The binder covers a largely helical face of a Streptomyces carrier domain-containing protein, where an exposed hydrophobic patch is bordered by acidic side chains and a short loop. All structures and outcomes here are computed predictions, with no measured affinities behind them.

The target sequence: MTTPDPELLAVVRRHLPELTEDTEITEDSPLAELGLDSMRAVDVLFDIEDTFGVSLPDAALRPDTFNSLGGLRAALEQARVSA

The starting antibody Fv: VH: EVQLVESGGGLVQPGGSLRLSCAASGFSISFRLMHWVRQAPGKGLEWVGWIYPIFGIDDYADSVKGRFTISADTSKNTAYLQMNSLRAEDTAVYYCARDRYLFDYWGQGTLVTVSS VL: DIQMTQSPSSLSASVGDRVTITCRASQDTGTYRAWYQQKPGKAPKLLIYSRDNQESGVPSRFSGSGSGTDFTLTISSLQPEDFATYYCQQYHSSRFTFGQGTKVEIK

Co-folded model of the target and the binder:
């Protein structure tokens, strides 16, 4: 397992306020089981775009993109290449 | 080129219903929040609601919740605003807008007049 | 809901003047905010978005700034074509809010 990007992890954590500091989130952690519902996914999308200064491409904007940090990281990498 | 074209505005009596259309071209509405924003004559902008078709979710301003419904037909690349139980205060020009890092493209607007 | 207070409601200024319009949110919602220009009979146009970025094709005299609950739009040297109404906007928790608008009139 790769260590998650700290900045991306911080974005996700601030939209999961029920989690404690002790909860480990890895690249493969199922974010929906940690409380990331569809409305929170929209907040995460906007927060990622604002935090990283990018617009995510259509190919990266799928419901399964938000299943894990790994999916979000891949979407962000795709946006950076497209920029 | 990105274009948004609203249609369906007109005169309707209080308590009536009306459906507006926002036809999009140059991008797929599936992957972006599509917004409705209204502007009463001589007044400011008021956000009405949005739909995000790929997630199948929407949200609304409190002033219209329960009366208005936003939907999308992705095969026609068109968003809709269904307005029910219309009131005089719903009289406005209705714009649709795309959300790509805030509202970067707007349609021309369509006028809805709610009057006896 | 976030309440937005925009000031002034209107102003008159001469060509070449520096103009500042202020928006105050009822709580800090970060940098996810925008400024729009609307000319009579036209749809609004995005000027400044998120983190005070200028939209493509917007003249360099338009700039955004601010932090916390207060943010501003500045027109560094007002031009005749800047006659318009300006709106601020915030996003918070799936909701969007516009300020009430500032009408800029050229003397």
């Amino acid at each position: 397992m790769t260590t998650p990007d700290p900045e991306l992890l911080a974005v996700v954590r601030r939209h999961l306020p029920e989690l404690t500091e002790d909860t480990e989130i890895t690249e493969d952690s199922p974010l929906a089981e940690l409380g990331l519902d569809s409305m929170r996914a929209v907040d995460v999308l906007f927060d990622i775009e604002d935090t990283f200064g990018v617009s995510l491409p259509d190919a990266a904007l799928r419901p399964d993109t938000f299943n894990s940090l790994g999916g979000l990281r891949a979407a962000l990498e795709q946006a950076r290449v497209s920029a | 080129e990105v274009q948004l074209v609203e249609s369906g505005g007109g005169l309707v009596q209080p308590g009536g219903s009306l459906r507006l259309s926002c036809a999009a071209s140059g991008f797929s509405i599936s992957f972006r929040l599509m917004h409705w924003v209204r502007q009463a004559p001589g007044k400011g902008l008021e956000w009405v609601g949005w739909i995000y078709p790929i997630f199948g979710i929407d949200d609304y301003a409190d002033s219209v919740k329960g009366r208005f419904t936003i939907s999308a037909d992705t095969s026609k690349n068109t968003a809709y605003l269904q307005m029910n139980s219309l009131r005089a205060e719903d009289t406005a020009v209705y714009y649709c807008a795309r959300d790509r890092y805030l509202f970067d493209y707007w349609g021309q607007g369509t006028l809805v007049t709610v009057s006896s | 809901d976030i309440q937005m207070t925009q000031s002034p409601s209107s102003l008159s200024a001469s060509v070449g003047d520096r103009v500042t319009i202020t928006c105050r949110a009822s709580q800090d919602t970060g940098t996810y905010r925008a400024w729009y220009q609307q000319k009579p009979g036209k749809a609004p146009k995005l000027l400044i978005y998120s983190r005070d970025n200028q939209e493509s094709g917007v003249p360099s005299r338009f700039s955004g700034s601010g932090s916390g609950t207060d943010f501003t739009l500045t027109i560094s040297s007002l031009q005749p074509e800047d006659f318009a109404t300006y709106y601020c906007q915030q996003y918070h928790s799936s909701r969007f809010t516009f300020g009430q608008g500032t009408k800029v009139e050229i003397k």

Binder residues carry H: or L: for the heavy or light chain and are numbered sequentially along each. Target residues have no prefix.

At the start, CDR-H2 lies over M39, V42, L45, P63 and F66, while both chains surround F46. Along the acidic border, H:R32 pairs with E49 and D58, and the light chain meets D43 and D50. Each trial modifies the incumbent, the best design so far.

## Trial 1: Glutamine in CDR-H3

Is H:Y101->Q favourable or unfavourable for binding? Neither; it is predicted to be neutral and is not kept. The tyrosine lies against E49, D50 and G53 and hydrogen-bonds to the E49 backbone. Glutamine bonds to the F46 backbone instead. H:R100 gains packing while H:R32 lets go of E49 and L56, so gains and losses may cancel.

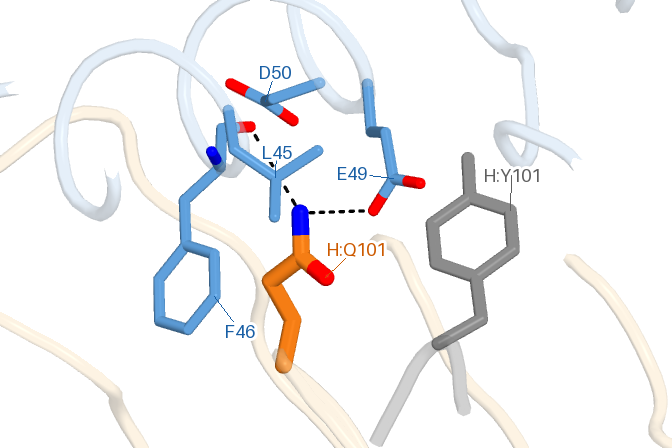
H:Y101->Q near F46, E49 and D50, with the old binder laid onto the new pose, the old side chain gray, the new one orange and target residues blue. These views use one predicted model apiece and draw its polar contacts as dashes; the text counts only contacts that most of the models share.

## Trial 2: A hydroxyl in CDR-H1

Does H:F31->Y outperform the incumbent? No, predicted binding is on par, and the starting design stays. Either ring rests on D58 and L61, and the hydroxyl finds no new partner.

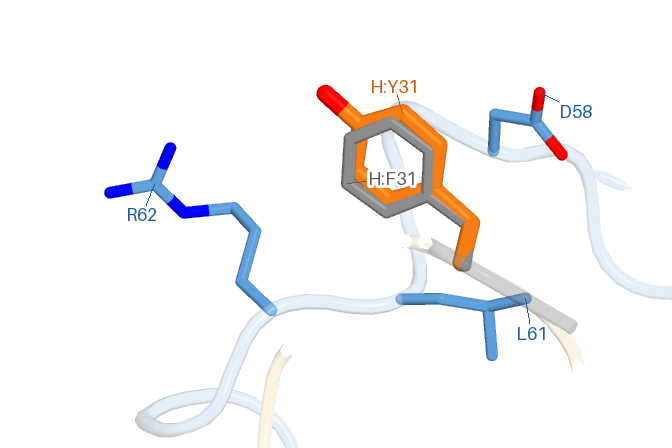
H:F31->Y beside D58, L61 and R62.

## Trial 3: Three aromatic positions

H:Y52->H/H:F55->H/L:Y91->Q: keep or toss? Toss; predicted binding is far worse. The original rings cover V42, L45, P63, F66 and F46, and L:Y91 hydrogen-bonds to D43. The variant cannot be placed reliably, perhaps because smaller, more polar side chains suit this greasy surface poorly.

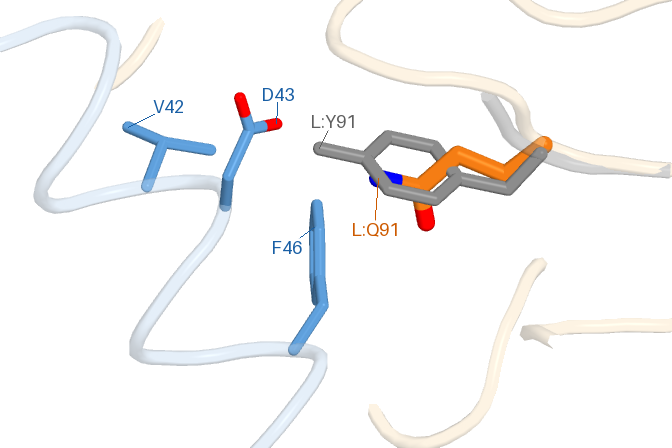
L:Y91->Q near V42, D43 and F46, with the variant laid onto the earlier pose.

## Trial 4: Across both chains

Tighter or looser binding after H:Y101->Q/L:T31->N/L:S94->L? Tighter, by prediction, and this becomes the incumbent. L:L94 trades the serine's backbone hydrogen bond to D43 for packing against V42, D43 and F46. H:Q101 bonds to the backbone of V54 rather than E49, while L:N31 gives up a hydrogen bond to D50. Extra hydrophobic burial by leucine is a plausible cause, though it is not tested alone.

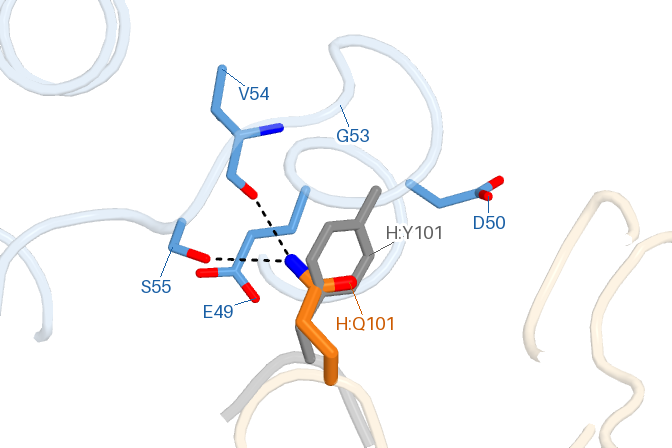
H:Y101->Q among E49, D50, V54 and S55.

## Trial 5: Charges and rings

Should H:R100->Y/L:N53->D/L:Y91->N help the binder engage? No, it is expected to hinder engagement greatly and is discarded. H:Y100 settles against S55, which the arginine only grazes, and L:53 makes no lasting contact either way. L:N91 loses the tyrosine's packing on F46, which may be the costly part.

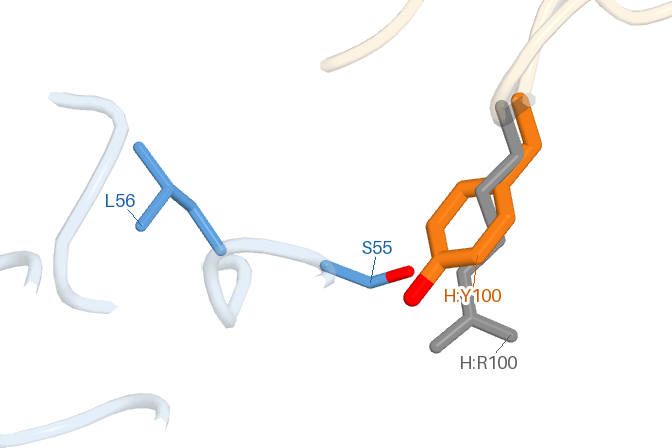
H:R100->Y beside S55 and L56.

## Trial 6: CDR-H1 and CDR-L2

Would dropping H:F31->Y/L:R51->A/L:N53->T mean missing a better binder? No, drop it; computed binding falls sharply. Alanine removes the salt bridge from L:R51 to D50, H:Y31 touches D58 but no longer L61, and L:T53 stays off the target. Since H:F31->Y alone is neutral in trial 2, the lost charge pair is the leading suspect.

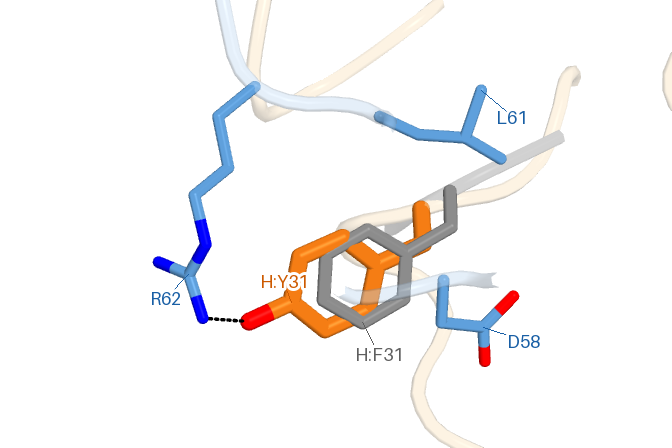
H:F31->Y near D58, L61 and R62.

## Trial 7: Heavy-chain rings

Is H:F31->Y/H:L33->Y/H:Y52->F favourable or unfavourable? Strongly unfavourable in the prediction, so the incumbent stays. There, H:L33 touches F46 and H:Y52 covers V42 and L45. A bulky tyrosine might crowd F46, or the hydroxyl of H:Y52 might matter, but the variant gives no trustworthy pose to decide.

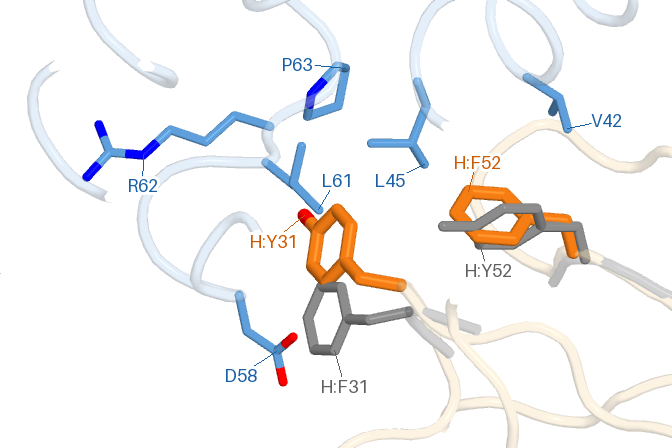
H:F31->Y/H:Y52->F with V42, L45, D58 and L61.

## Trial 8: Asparagine in CDR-H3

Does H:R100->N outperform the incumbent? Yes, it is predicted to bind better and takes over. Arginine merely brushes E49 and S55, whereas the shorter amide hydrogen-bonds to S55. H:R32 also switches its salt bridge from D58 to E49 and regains the L56 backbone. A compact, neutral residue appears to fit this loop better, despite some lost CDR-H2 packing.

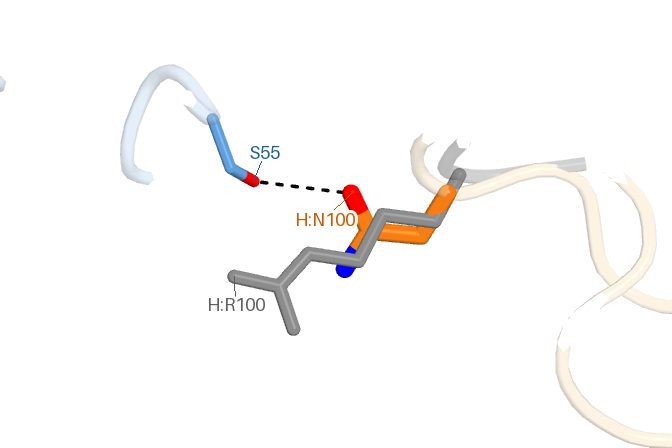
H:R100->N beside S55.

## Trial 9: Positive charges in CDR-H2

H:Y52->K/H:D58->R: keep or toss? Toss; modelled binding is much worse, with no dependable pose. In the incumbent, H:Y52 lies on V42 and H:D58 skims M39. The target is acidic overall, but these neighbours are hydrophobic and probably offer a positive charge little.

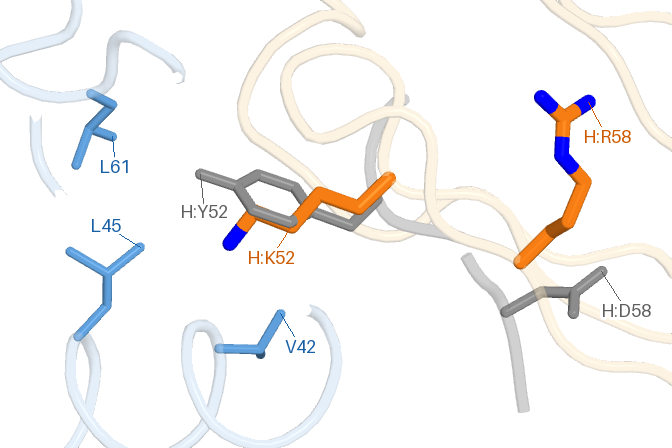
H:Y52->K/H:D58->R with V42, L45 and L61.

## Trial 10: Three amides

Tighter or looser after H:R32->N/H:D58->N/L:S93->Q? Far looser, the prediction says, and it is set aside. H:D58 and L:S93 hardly reach the target, but H:R32 ties together E49, S55 and the L56 backbone. Losing its charge and reach is the likeliest cause, although the variant's placement is uncertain.

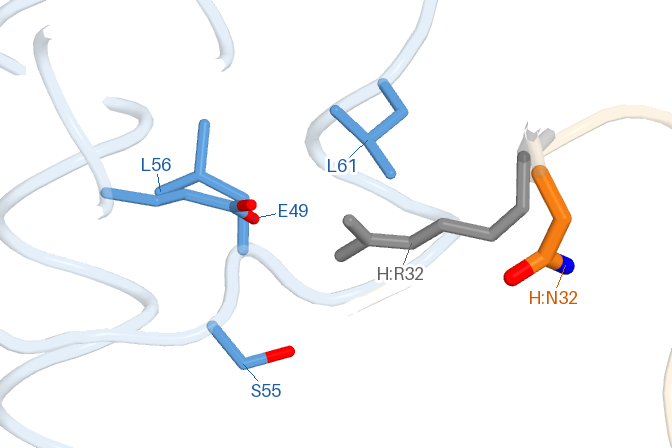
H:R32->N near E49, S55 and L56, with the variant laid onto the earlier pose.

## Trial 11: Two small hydroxyls

Should H:P53->S/L:N31->T help the binder engage? Yes, it is expected to help, and both substitutions are carried forward. Restoring L:T31 brings back a hydrogen bond to D50 that asparagine does not make. Neither proline nor serine at H:53 holds a target contact, but neighbouring H:Y52 regains L45, possibly through a shift in the loop. Either substitution could be responsible.

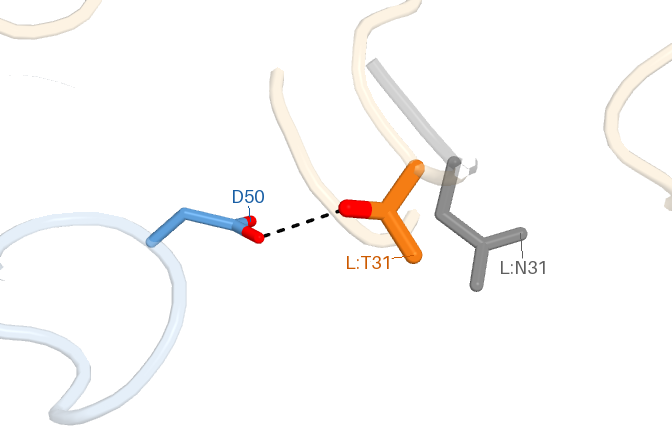
L:N31->T beside D50.

## Trial 12: Smaller side chains

Would dropping H:F55->G/L:Y32->E/L:L94->A mean missing a better binder? No, drop it; predicted binding declines steeply, and no convincing pose emerges. The substitutions remove the ring covering V42, P63 and F66, shorten the leucine on V42, D43 and F46, and put an acid where tyrosine meets D50. Lost burial and charge repulsion may both contribute.

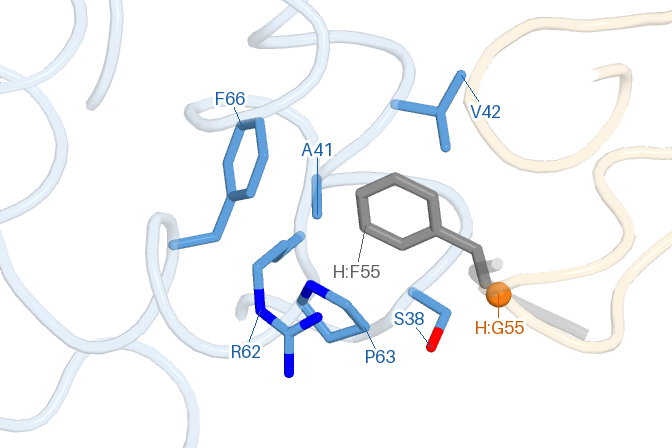
H:F55->G near V42, P63 and F66, with the variant laid onto the earlier pose.

## Trial 13: Tryptophan and serine

Is H:Y52->W/L:T31->S favourable or unfavourable? It is computed to be very unfavourable and is not kept. Tryptophan retains V42 and L45 and adds F66, while serine preserves the bond to D50. H:F55 slips off V42, but the contacts do not explain so large a drop.

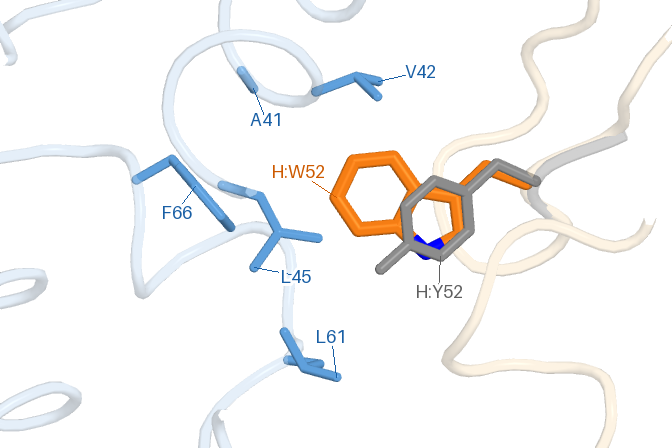
H:Y52->W among V42, L45, L61 and F66.

## Trial 14: Valine in CDR-H3

Does H:Q101->V outperform the incumbent? No, it is predicted to underperform, so glutamine stays. Valine only grazes F46, E49 and S55, and its side chain cannot replace the hydrogen bond to the V54 backbone, which probably accounts for the loss.

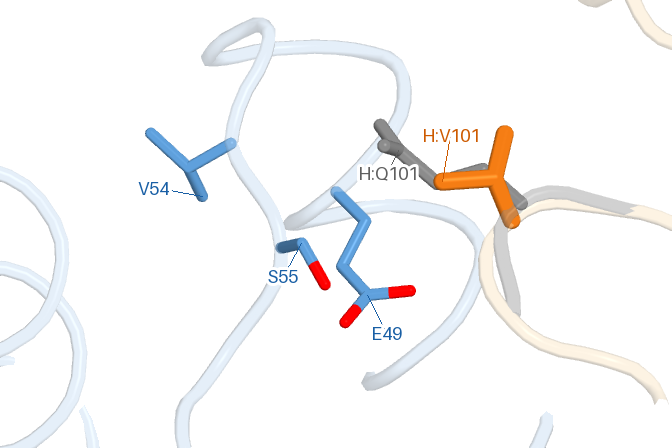
H:Q101->V near E49, V54 and S55.

## Trial 15: A hydroxyl in CDR-H2

H:F55->Y: keep or toss? Either, as predicted binding is about the same; the incumbent stays. Tyrosine keeps P63 and bonds to its backbone, but exchanges V42 and F66 for S38 and A41. The new polar contact may just offset the lost hydrophobic packing.

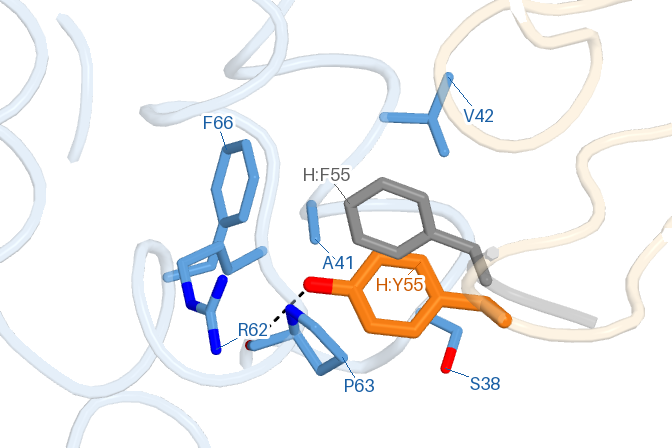
H:F55->Y among S38, A41, V42, P63 and F66.

## Trial 16: Isoleucine in CDR-H3

Tighter or looser after H:D99->I? Much looser by prediction, so aspartate remains. Although more hydrophobic, isoleucine scarcely reaches F46, which the aspartate rests against. H:R32 also leaves E49, S55 and L61 for D58, suggesting that H:D99 helps position that arginine.

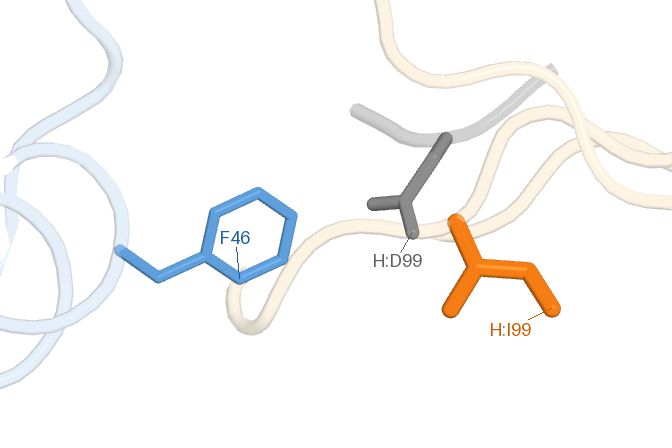
H:D99->I beside F46.

## Trial 17: Back to CDR-H1

Should H:F31->Y help the current incumbent engage? No, modelled engagement seems unaffected, and phenylalanine stays. Both rings lie on D58 and L61, and H:Y52 loses touch with L45 at no evident cost.

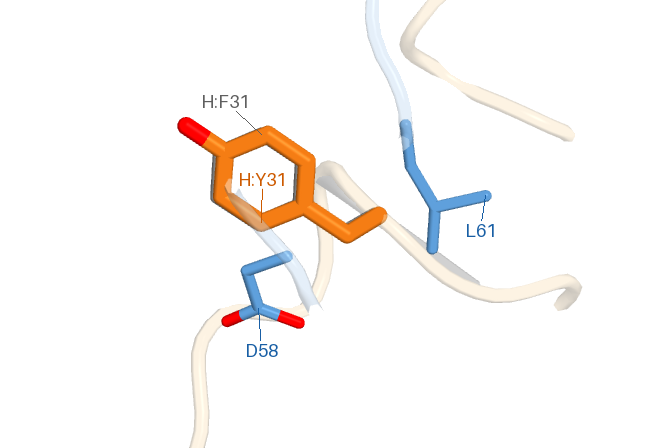
H:F31->Y against D58 and L61.

## The resulting design

The best design is the incumbent from trial 11, predicted to bind far better than the start. It carries H:P53->S/H:R100->N/H:Y101->Q/L:S94->L, with L:T31 back in place.

Its sequence: VH: EVQLVESGGGLVQPGGSLRLSCAASGFSISFRLMHWVRQAPGKGLEWVGWIYSIFGIDDYADSVKGRFTISADTSKNTAYLQMNSLRAEDTAVYYCARDNQLFDYWGQGTLVTVSS VL: DIQMTQSPSSLSASVGDRVTITCRASQDTGTYRAWYQQKPGKAPKLLIYSRDNQESGVPSRFSGSGSGTDFTLTISSLQPEDFATYYCQQYHSLRFTFGQGTKVEIK

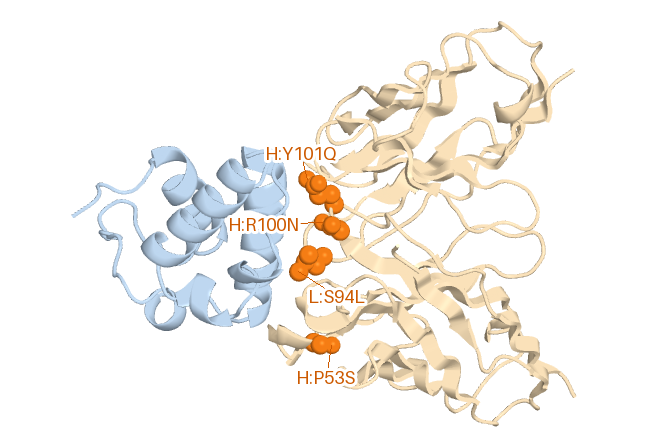
The whole final complex, with the target pale blue, the binder pale orange and side chains that differ from the start as orange spheres.

## What this target wants

The predictions favour well-fitted hydrophobic cover over the central patch: H:Y52 on V42 and L45, phenylalanine or tyrosine at H:55 beside P63, and H:L33, L:Y91 and L:L94 around F46. At the edge, H:31 accepts phenylalanine or tyrosine equally.

Around the border, they favour precisely placed polar groups. H:R32 pairs with E49, apparently supported by H:D99, while L:R51 and L:T31 hold D50. The amides H:N100 and H:Q101 reach S55 and the V54 backbone.

Single substitutions argue against isoleucine at H:99 and valine at H:101. Less certainly, because the evidence comes from combined substitutions, the predictions disfavour replacing H:Y52, putting small or charged residues over the hydrophobic patch, removing the arginines that face E49 and D50, and adding an acid beside D50.